Biochemist: The target is an HPt domain-containing protein from Achromobacter: MSQTTLPGDEPLPTRSARHEQRLRMLTDLTSADPCRIRTLANAFTRANDQDLLQLRTLHADQQRTGLSLLAHRIKGAAQMTGDAQLGTLCAELERICSDPTQDAHALDACVWRLESALEEFGDSFRQIAQGA

The starting minibinder is: MELEKIEDEILPEVLKEIKDIFKAFKKRGISKKDIFEFLIRLIEQLVEEQVSDKFKEGGYDDPESEDEIEKLKKKLRKELIFKLFNLIKKD

The two are predicted to dock like this:
Amino acid sequence: MSQTTLPGDEPLPTRSARHEQRLRMLTDLTSADPCRIRTLANAFTRANDQDLLQLRTLHADQQRTGLSLLAHRIKGAAQMTGDAQLGTLCAELERICSDPTQDAHALDACVWRLESALEEFGDSFRQIAQGA
Amino acid sequence: MELEKIEDEILPEVLKEIKDIFKAFKKRGISKKDIFEFLIRLIEQLVEEQVSDKFKEGGYDDPESEDEIEKLKKKLRKELIFKLFNLIKKD
């Protein structure tokens, strides 16, 4: 029962499937060069670690404008890496941050889900960098 | 330490990555605006990674070099962003 489905009845990819997708993407971008794969994977990991830190900081301060801008930035990375789940969470956070009728509870729930997704995203690229 | 030599090794490699990524994402139909925003962030991290690798490789762990290394990172980021802007503009 661990996998949430999207409203269109398509199941969300598994953690293993998302990892495979990220590895395929890096392999395509680098023509399978192990050094280039490691370099890009480390760069994705560094960017993600900064996003996580910023997410946590802005969330603690309940800075809706900052959270919305951060969500927009992360959505760009999600689009580039083909991560539909991450993209959906970022779009939801943007919507909540721009809607004054959405309370702190709705914001907290969305941020916690995004935080969990970013932790998995970063761990995935970190593993790729270590395996390259 | 020859920072100019390190720059000459890093700049072409990162630029090649940027061009390859731009072409791949354009082929996937991603907007130039979204590609630009993503690549700006990626340039920052690629410069950090590549400079760190060269610093480790060459044994440049000398504290007196720290300011010059930060100047190199800034120069590389500025140059690469300029080249990215020109790449987007020409397309």
């Amino acid at each position: 029962m661990s996998q949430t489905t999207l409203p269109g009845d398509e199941p969300l990819p598994t953690r293993s499937a998302r990892h495979e997708q990220r590895l395929r993407m890096l392999t395509d971008l680098t023509s399978a060069d192990p050094c280039r794969i490691r370099t890009l994977a480390n760069a994705f990991t560094r960017a993600n670690d900064q996003d996580l830190l910023q997410l946590r900081t802005l969330h603690a301060d309940q800075q809706r404008t900052g959270l919305s801008l951060l969500a927009h930035r992360i959505k760009g990375a999600a689009q580039m890496t083909g991560d539909a789940q991450l993209g959906t969470l970022c779009a939801e956070l943007e919507r909540i941050c721009s809607d004054p009728t959405q309370d702190a509870h709705a914001l907290d729930a969305c941020v916690w889900r995004l935080e969990s997704a970013l932790e998995e995203f970063g761990d995935s690229f970190r593993q790729i960098a270590q395996g390259a | 330490m020859e920072l100019e030599k390190i720059e000459d090794e890093i700049l072409p490699e990162v630029l090649k990555e940027i061009k390859d990524i731009f072409k791949a994402f354009k082929k996937r139909g991603i907007s130039k605006k979204d590609i630009f925003e993503f690549l700006i962030r990626l340039i920052e991290q690629l410069v950090e990674e590549q400079v760190s690798d060269k610093f480790k490789e060459g044994g440049y762990d000398d504290p007196e070099s720290e300011d010059e290394i930060e100047k190199l990172k800034k120069k590389l980021r500025k140059e690469l962003i300029f080249k990215l802007f020109n790449l987007i503009k020409k397309d």

Structural biologist: The structures and outcomes here are all computed, and none has been confirmed by experiment.

Biochemist: What does Q45M/E48R do in the binder's second helix?

Structural biologist: It ranks worse. Q45 lies against target A43, R46 and A47 and hydrogen-bonds to Q50, while methionine keeps only A43 and R46. The new arginine hardly reaches target R46, where E48 rested. Charge repulsion may contribute, but the edits cannot be separated.

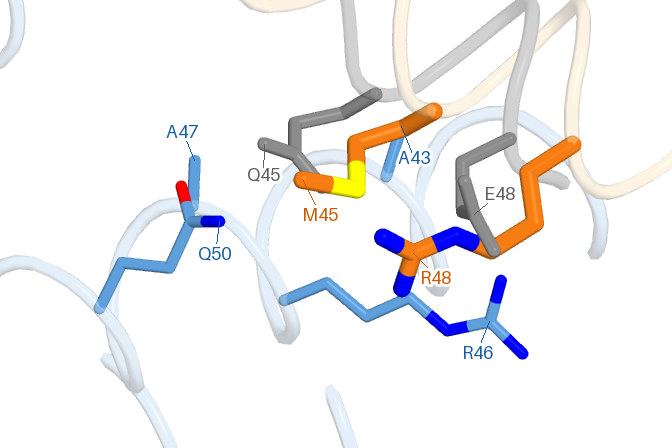
Q45M/E48R near target A43, R46, A47 and Q50, with old side chains gray, new ones orange and target residues blue. Throughout, dashed lines are the polar contacts of just the one model drawn; only those that persist from model to model count as bonds in the text.

Biochemist: And E17K/Q45A, spanning the first and second helices?

Structural biologist: That ranks far worse, and no reliable pose emerges. E17 formed a salt bridge with target R36, which lysine could repel, and alanine removes most of Q45's side chain. Either might be responsible.

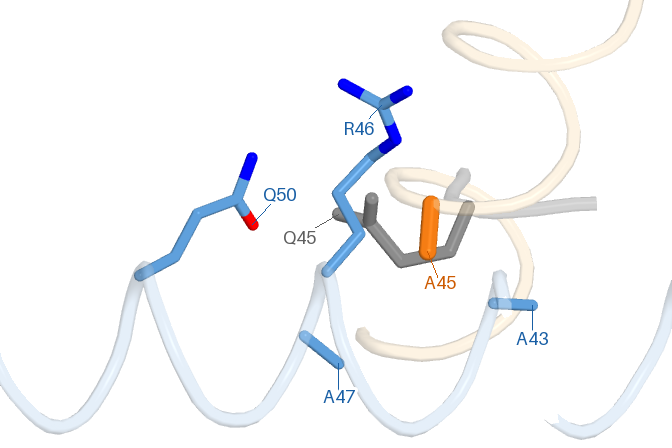
Q45A beside target A43, R46, A47 and Q50.

Biochemist: How about D34Q/L46T, both in the second helix?

Structural biologist: The pair is expected to hurt. Glutamine hydrogen-bonds to target Q79, which D34 only grazed, but threonine gives up leucine's contact with target A43. The pose shifts, and binder E17 loses its salt bridge to target R36. We stay with the starting sequence.

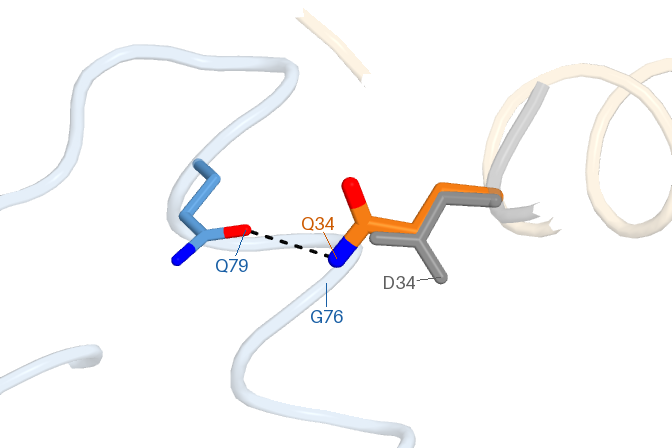
D34Q near target G76 and Q79, with the old binder laid onto the new pose.

Biochemist: What about I30K/Q45V, with position 30 in the loop between those helices?

Structural biologist: This ranks better and becomes the working design. Lysine rests on target M80 as isoleucine did. Valine drops the hydrogen bond to target Q50 but still covers A43, R46 and A47, so a compact nonpolar group plausibly suits that alanine-rich surface. Binder R28 also gains a salt bridge with target D28. Neither edit can take the credit alone.

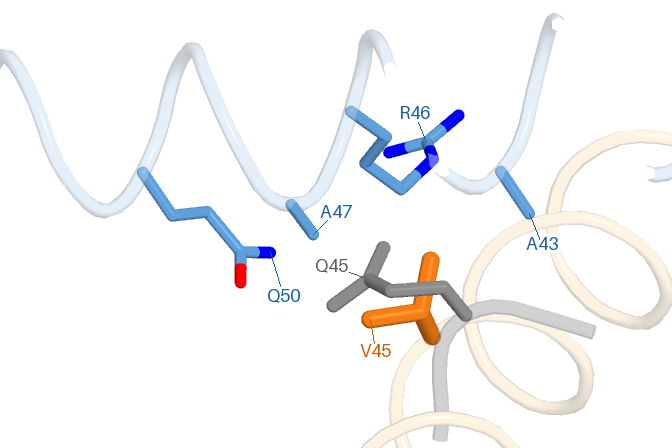
Q45V with target A43, R46, A47 and Q50.

Biochemist: From there, E17Y/K30R?

Structural biologist: The ranking is about the same, so neither edit is kept. Tyrosine trades E17's salt bridge for packing against target R36 and T39, plus a hydrogen bond to T39. Arginine lies on target M80 just as lysine does. Binder E13 now pairs with target R36, perhaps compensating for the lost bridge.

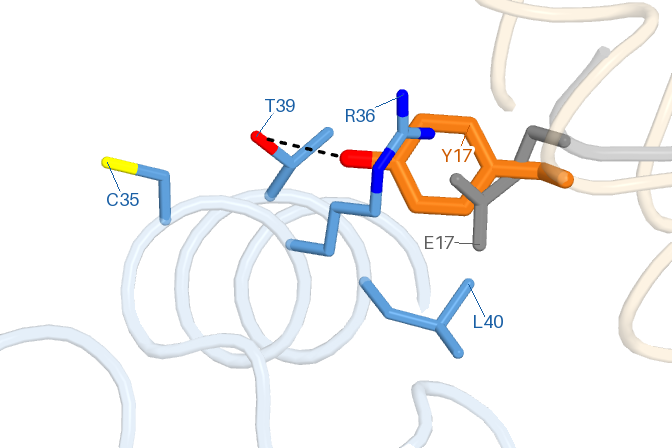
E17Y among target C35, R36, T39 and L40.

Biochemist: What happens with D34G alone?

Structural biologist: It is expected to help, and we carry it forward. Both aspartate and glycine merely brush target M80, but the neighboring binder I35 now settles against that methionine. Removing a charge beside a nonpolar patch may ease the packing there.

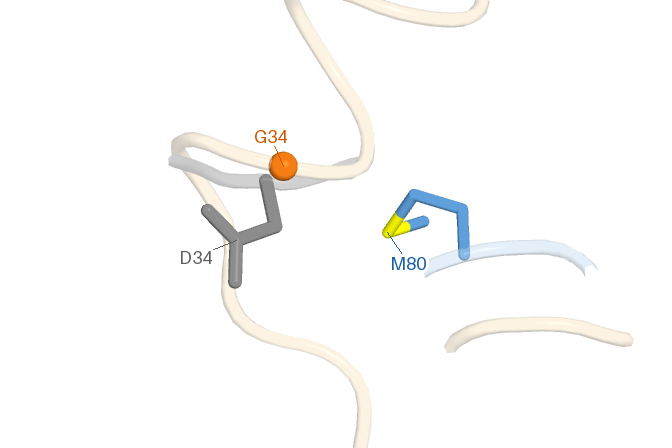
D34G next to target M80.

Biochemist: And L46S, farther along that helix?

Structural biologist: Far worse than the working design. Leucine only skims target T39 and A43 here, and serine just skims A43, so the contacts explain little of the drop. Leucine may shelter the interface edge or support the binder's own helix.

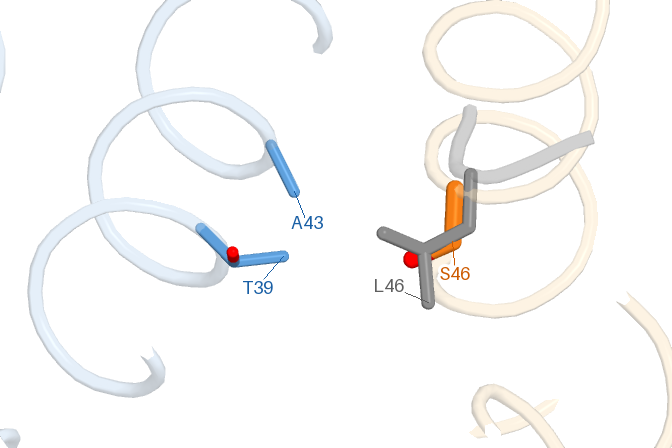
L46S near target T39 and A43.

Biochemist: How does I35W fare?

Structural biologist: It ranks far worse, with no trustworthy placement of the binder. Isoleucine sits against target M80, and the much larger indole ring probably cannot fit the same space.

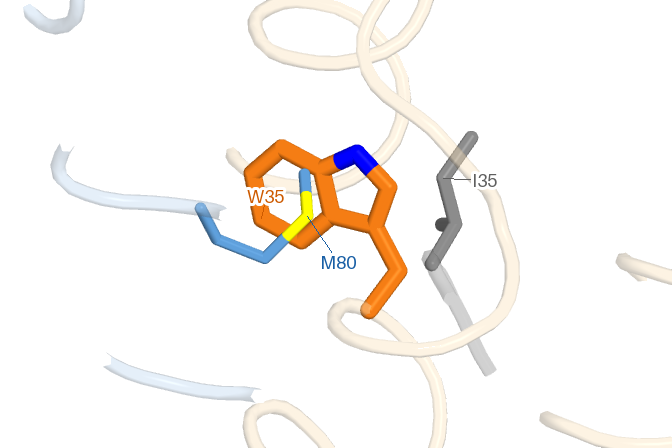
I35W beside target M80.

Biochemist: What about G34W/L42F, both in the second helix?

Structural biologist: They are expected to hurt badly. Tryptophan reaches target G76, A77 and M80, and phenylalanine extends leucine's contact with target L40 to T39 and A43. Yet the pose moves, pulling binder I35 off target M80 and binder F38 off target A77. The added bulk seems to displace existing packing, though either ring could be the cause.

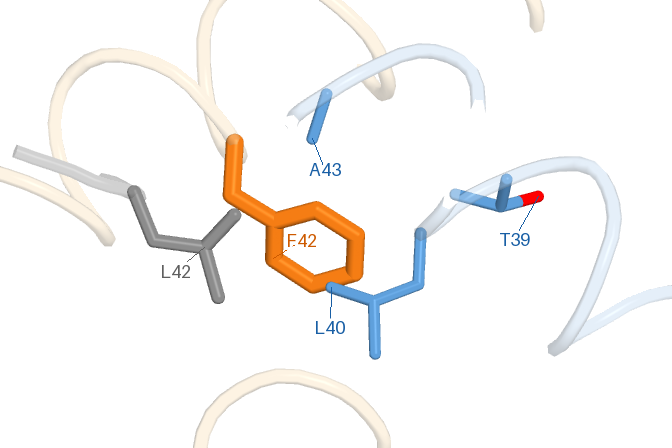
L42F with target T39, L40 and A43.

Biochemist: Back in the first helix, what does E17L do?

Structural biologist: It ranks better and joins the working design. Glutamate touched target R36 and L40 and formed a salt bridge with R36. Leucine keeps only the packing against R36. Arginine's stem is nonpolar and binder D20 still pairs with its charged tip, so a hydrocarbon neighbor may serve better than another acid.

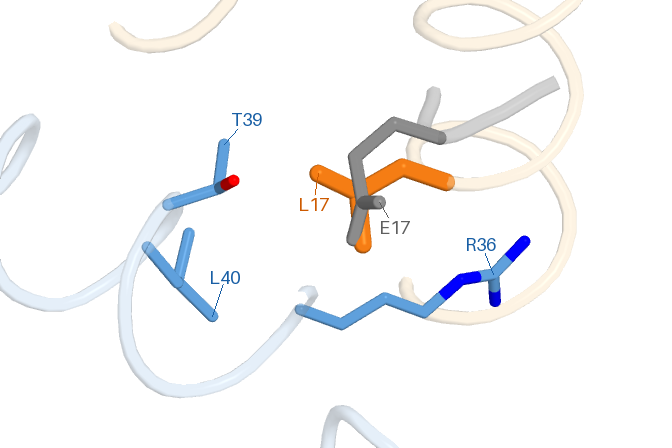
E17L near target R36, T39 and L40.

Biochemist: And L46Y?

Structural biologist: That one ranks far worse. Leucine now rests on target A43, whereas tyrosine leaves it for T39. With serine also faring poorly, and threonine in a pair, I infer that this spot prefers a medium-sized aliphatic side chain.

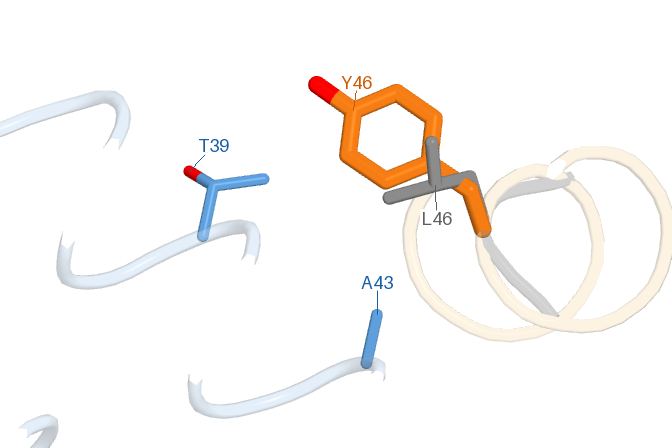
L46Y beside target T39 and A43.

Biochemist: What comes of D20W/F38N, one edit in each of those helices?

Structural biologist: The design ranks far worse and has no dependable pose. D20 supplied the salt bridge to target R36, while F38 nestled among target F44, A77, M80 and T81. Tryptophan lacks the charge, and asparagine is a small, polar substitute for the ring. Either loss could matter.

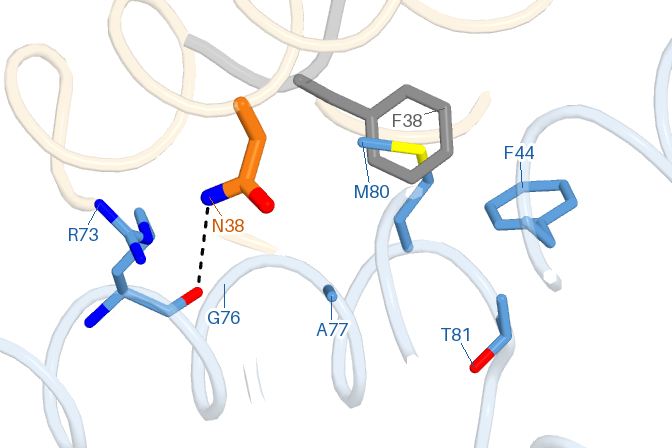
F38N amid target F44, R73, G76, A77, M80 and T81.

Biochemist: How about R28K/G34H, on either side of the loop?

Structural biologist: It makes no real difference, and the working design stands. Lysine preserves arginine's salt bridge to target D28, suggesting that either positive group will do. Histidine, like glycine, scarcely meets target M80, so position 34 evidently has some room.

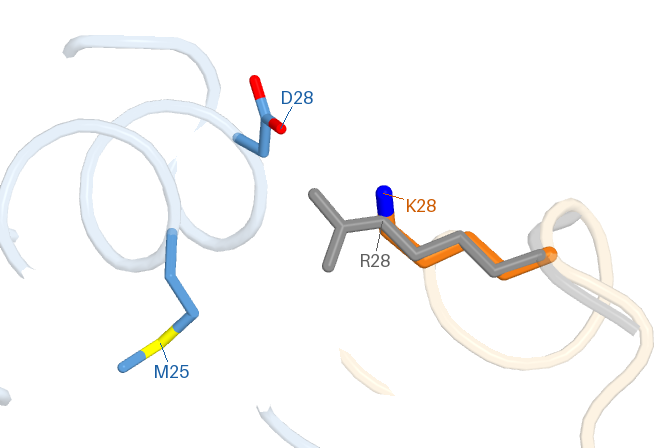
R28K near target M25 and D28.

Biochemist: And D20E, in the first helix?

Structural biologist: It ranks about level and is not adopted. The longer glutamate loses aspartate's salt bridge to target R36 and only glances off L29, S31 and R36. That bridge therefore appears dispensable.

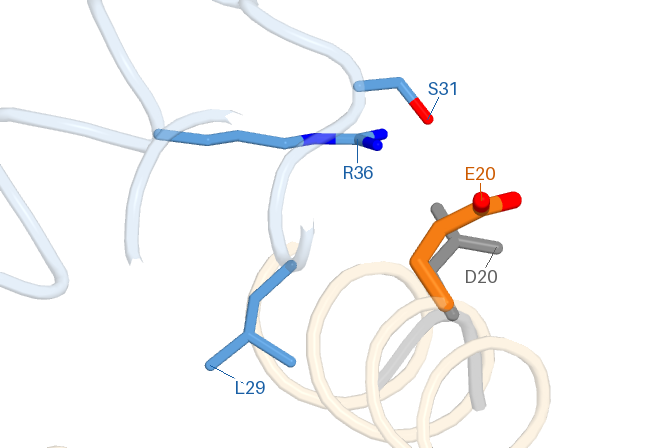
D20E with target L29, S31 and R36.

Biochemist: What does E49N/S65N do, in the second and third helices?

Structural biologist: It is expected to help, and both edits enter the working design. Asparagine 49 stays against target R46, replaces the salt bridge with a hydrogen bond, and also bonds to the backbone of target N42. Binder L42 gains contact with target F44. Position 65 makes no lasting target contact before or after, so the amide at 49 is the likelier cause, though it is not tested alone.

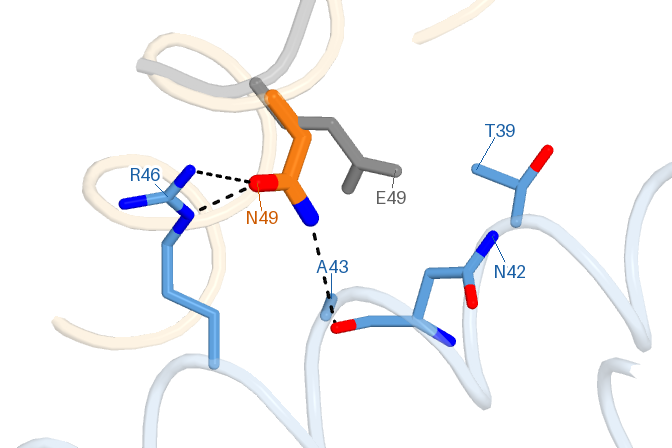
E49N among target T39, N42, A43 and R46.

Biochemist: What about I21Y, in the first helix?

Structural biologist: Tyrosine ranks far worse. Isoleucine spans target L29 and L40, but the ring keeps only L40. Binder R41 also loses its hydrogen bonds to target Q50 and the A47 backbone, so a poor fit here may disturb the second helix too.

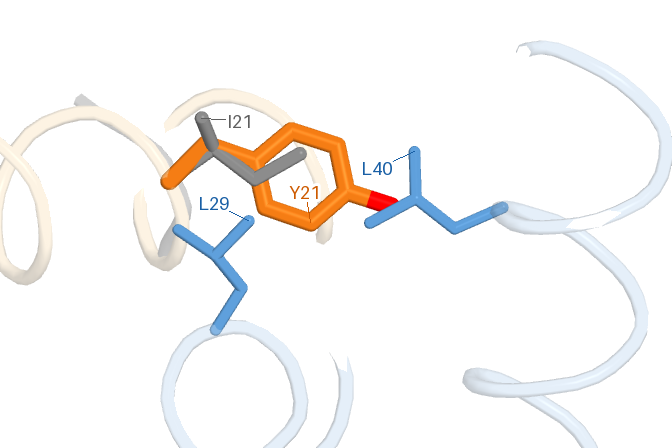
I21Y beside target L29 and L40.

Biochemist: And F25Y, one turn along?

Structural biologist: The ranking is essentially unchanged, so phenylalanine stays. Both rings lie against target L29 and M80, and the hydroxyl adds a hydrogen bond to the M80 backbone. That gain may be offset as binder I21 leaves target L29 and binder R28 loses its bridge to target D28.

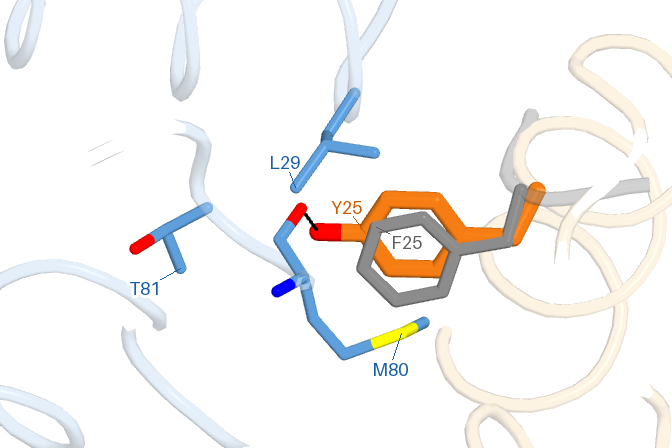
F25Y with target L29, M80 and T81.

Biochemist: How does F38S/R41Y fare, in the second helix?

Structural biologist: It ranks about the same and is not carried forward. Serine vacates the ring's site and hydrogen-bonds to the backbone of target Q79 and M80. Tyrosine gives up R41's bonds to target A47, Q50 and D51, escapes the like charge of R73, and covers F44, G76, A77 and M80. It apparently takes over much of F38's job, a replacement missing from the F38N trial.

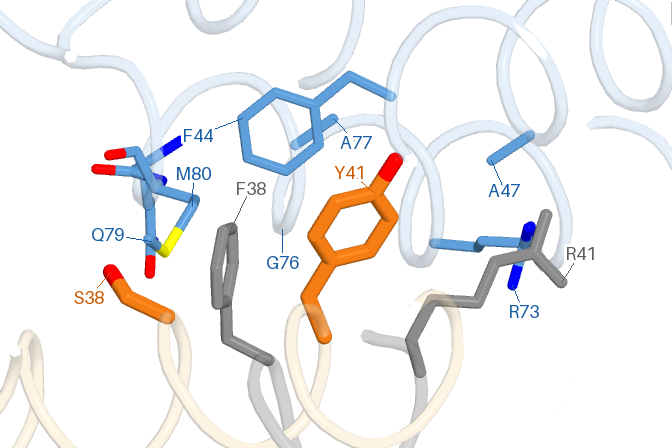
F38S/R41Y near target F44, A47, R73, G76, A77, Q79 and M80.

Biochemist: Which design is best overall?

Structural biologist: The one carrying E17L/I30K/D34G/Q45V/E49N/S65N, which ranks far better than the start and has a confidently predicted interface: MELEKIEDEILPEVLKLIKDIFKAFKKRGKSKKGIFEFLIRLIEVLVENQVSDKFKEGGYDDPENEDEIEKLKKKLRKELIFKLFNLIKKD

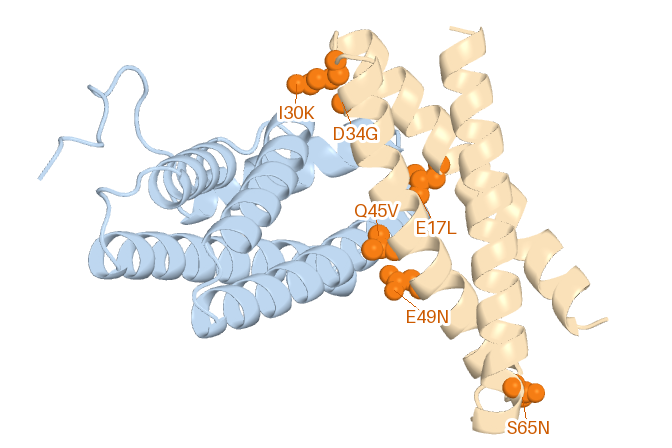
The whole final complex, with the target pale blue, the binder pale orange and side chains that differ from the start as orange spheres.

Biochemist: So what does this target want from a binder?

Structural biologist: The predictions favor closely fitted nonpolar packing. An aromatic ring belongs over target F44, A77 and M80, supplied by binder F38 or, in one paired edit, by tyrosine at 41. Binder I21, F25, I35 and L42 cover the surface formed by target L29, L40, F44 and M80. Binder V45 and L46 suit the patch around target A43, and L17 suits the stem of target R36.

Around that packing, the favored design has a positive residue at 28 for target D28, K30 against target M80, R41 bonding to target Q50 and D51, and an amide at 49 for target N42 and R46. Position 34 does better as glycine than aspartate. Individual salt bridges often look replaceable, and extra contacts do not guarantee a better rank.

The predictions argue against large rings at 21, 35 and 46, and against serine at 46. More tentatively, because the evidence comes from paired edits, they discourage new positive charges facing target R36 or R46, combined bulk at 34 and 42, and removing the ring at 38 with nothing to fill its place.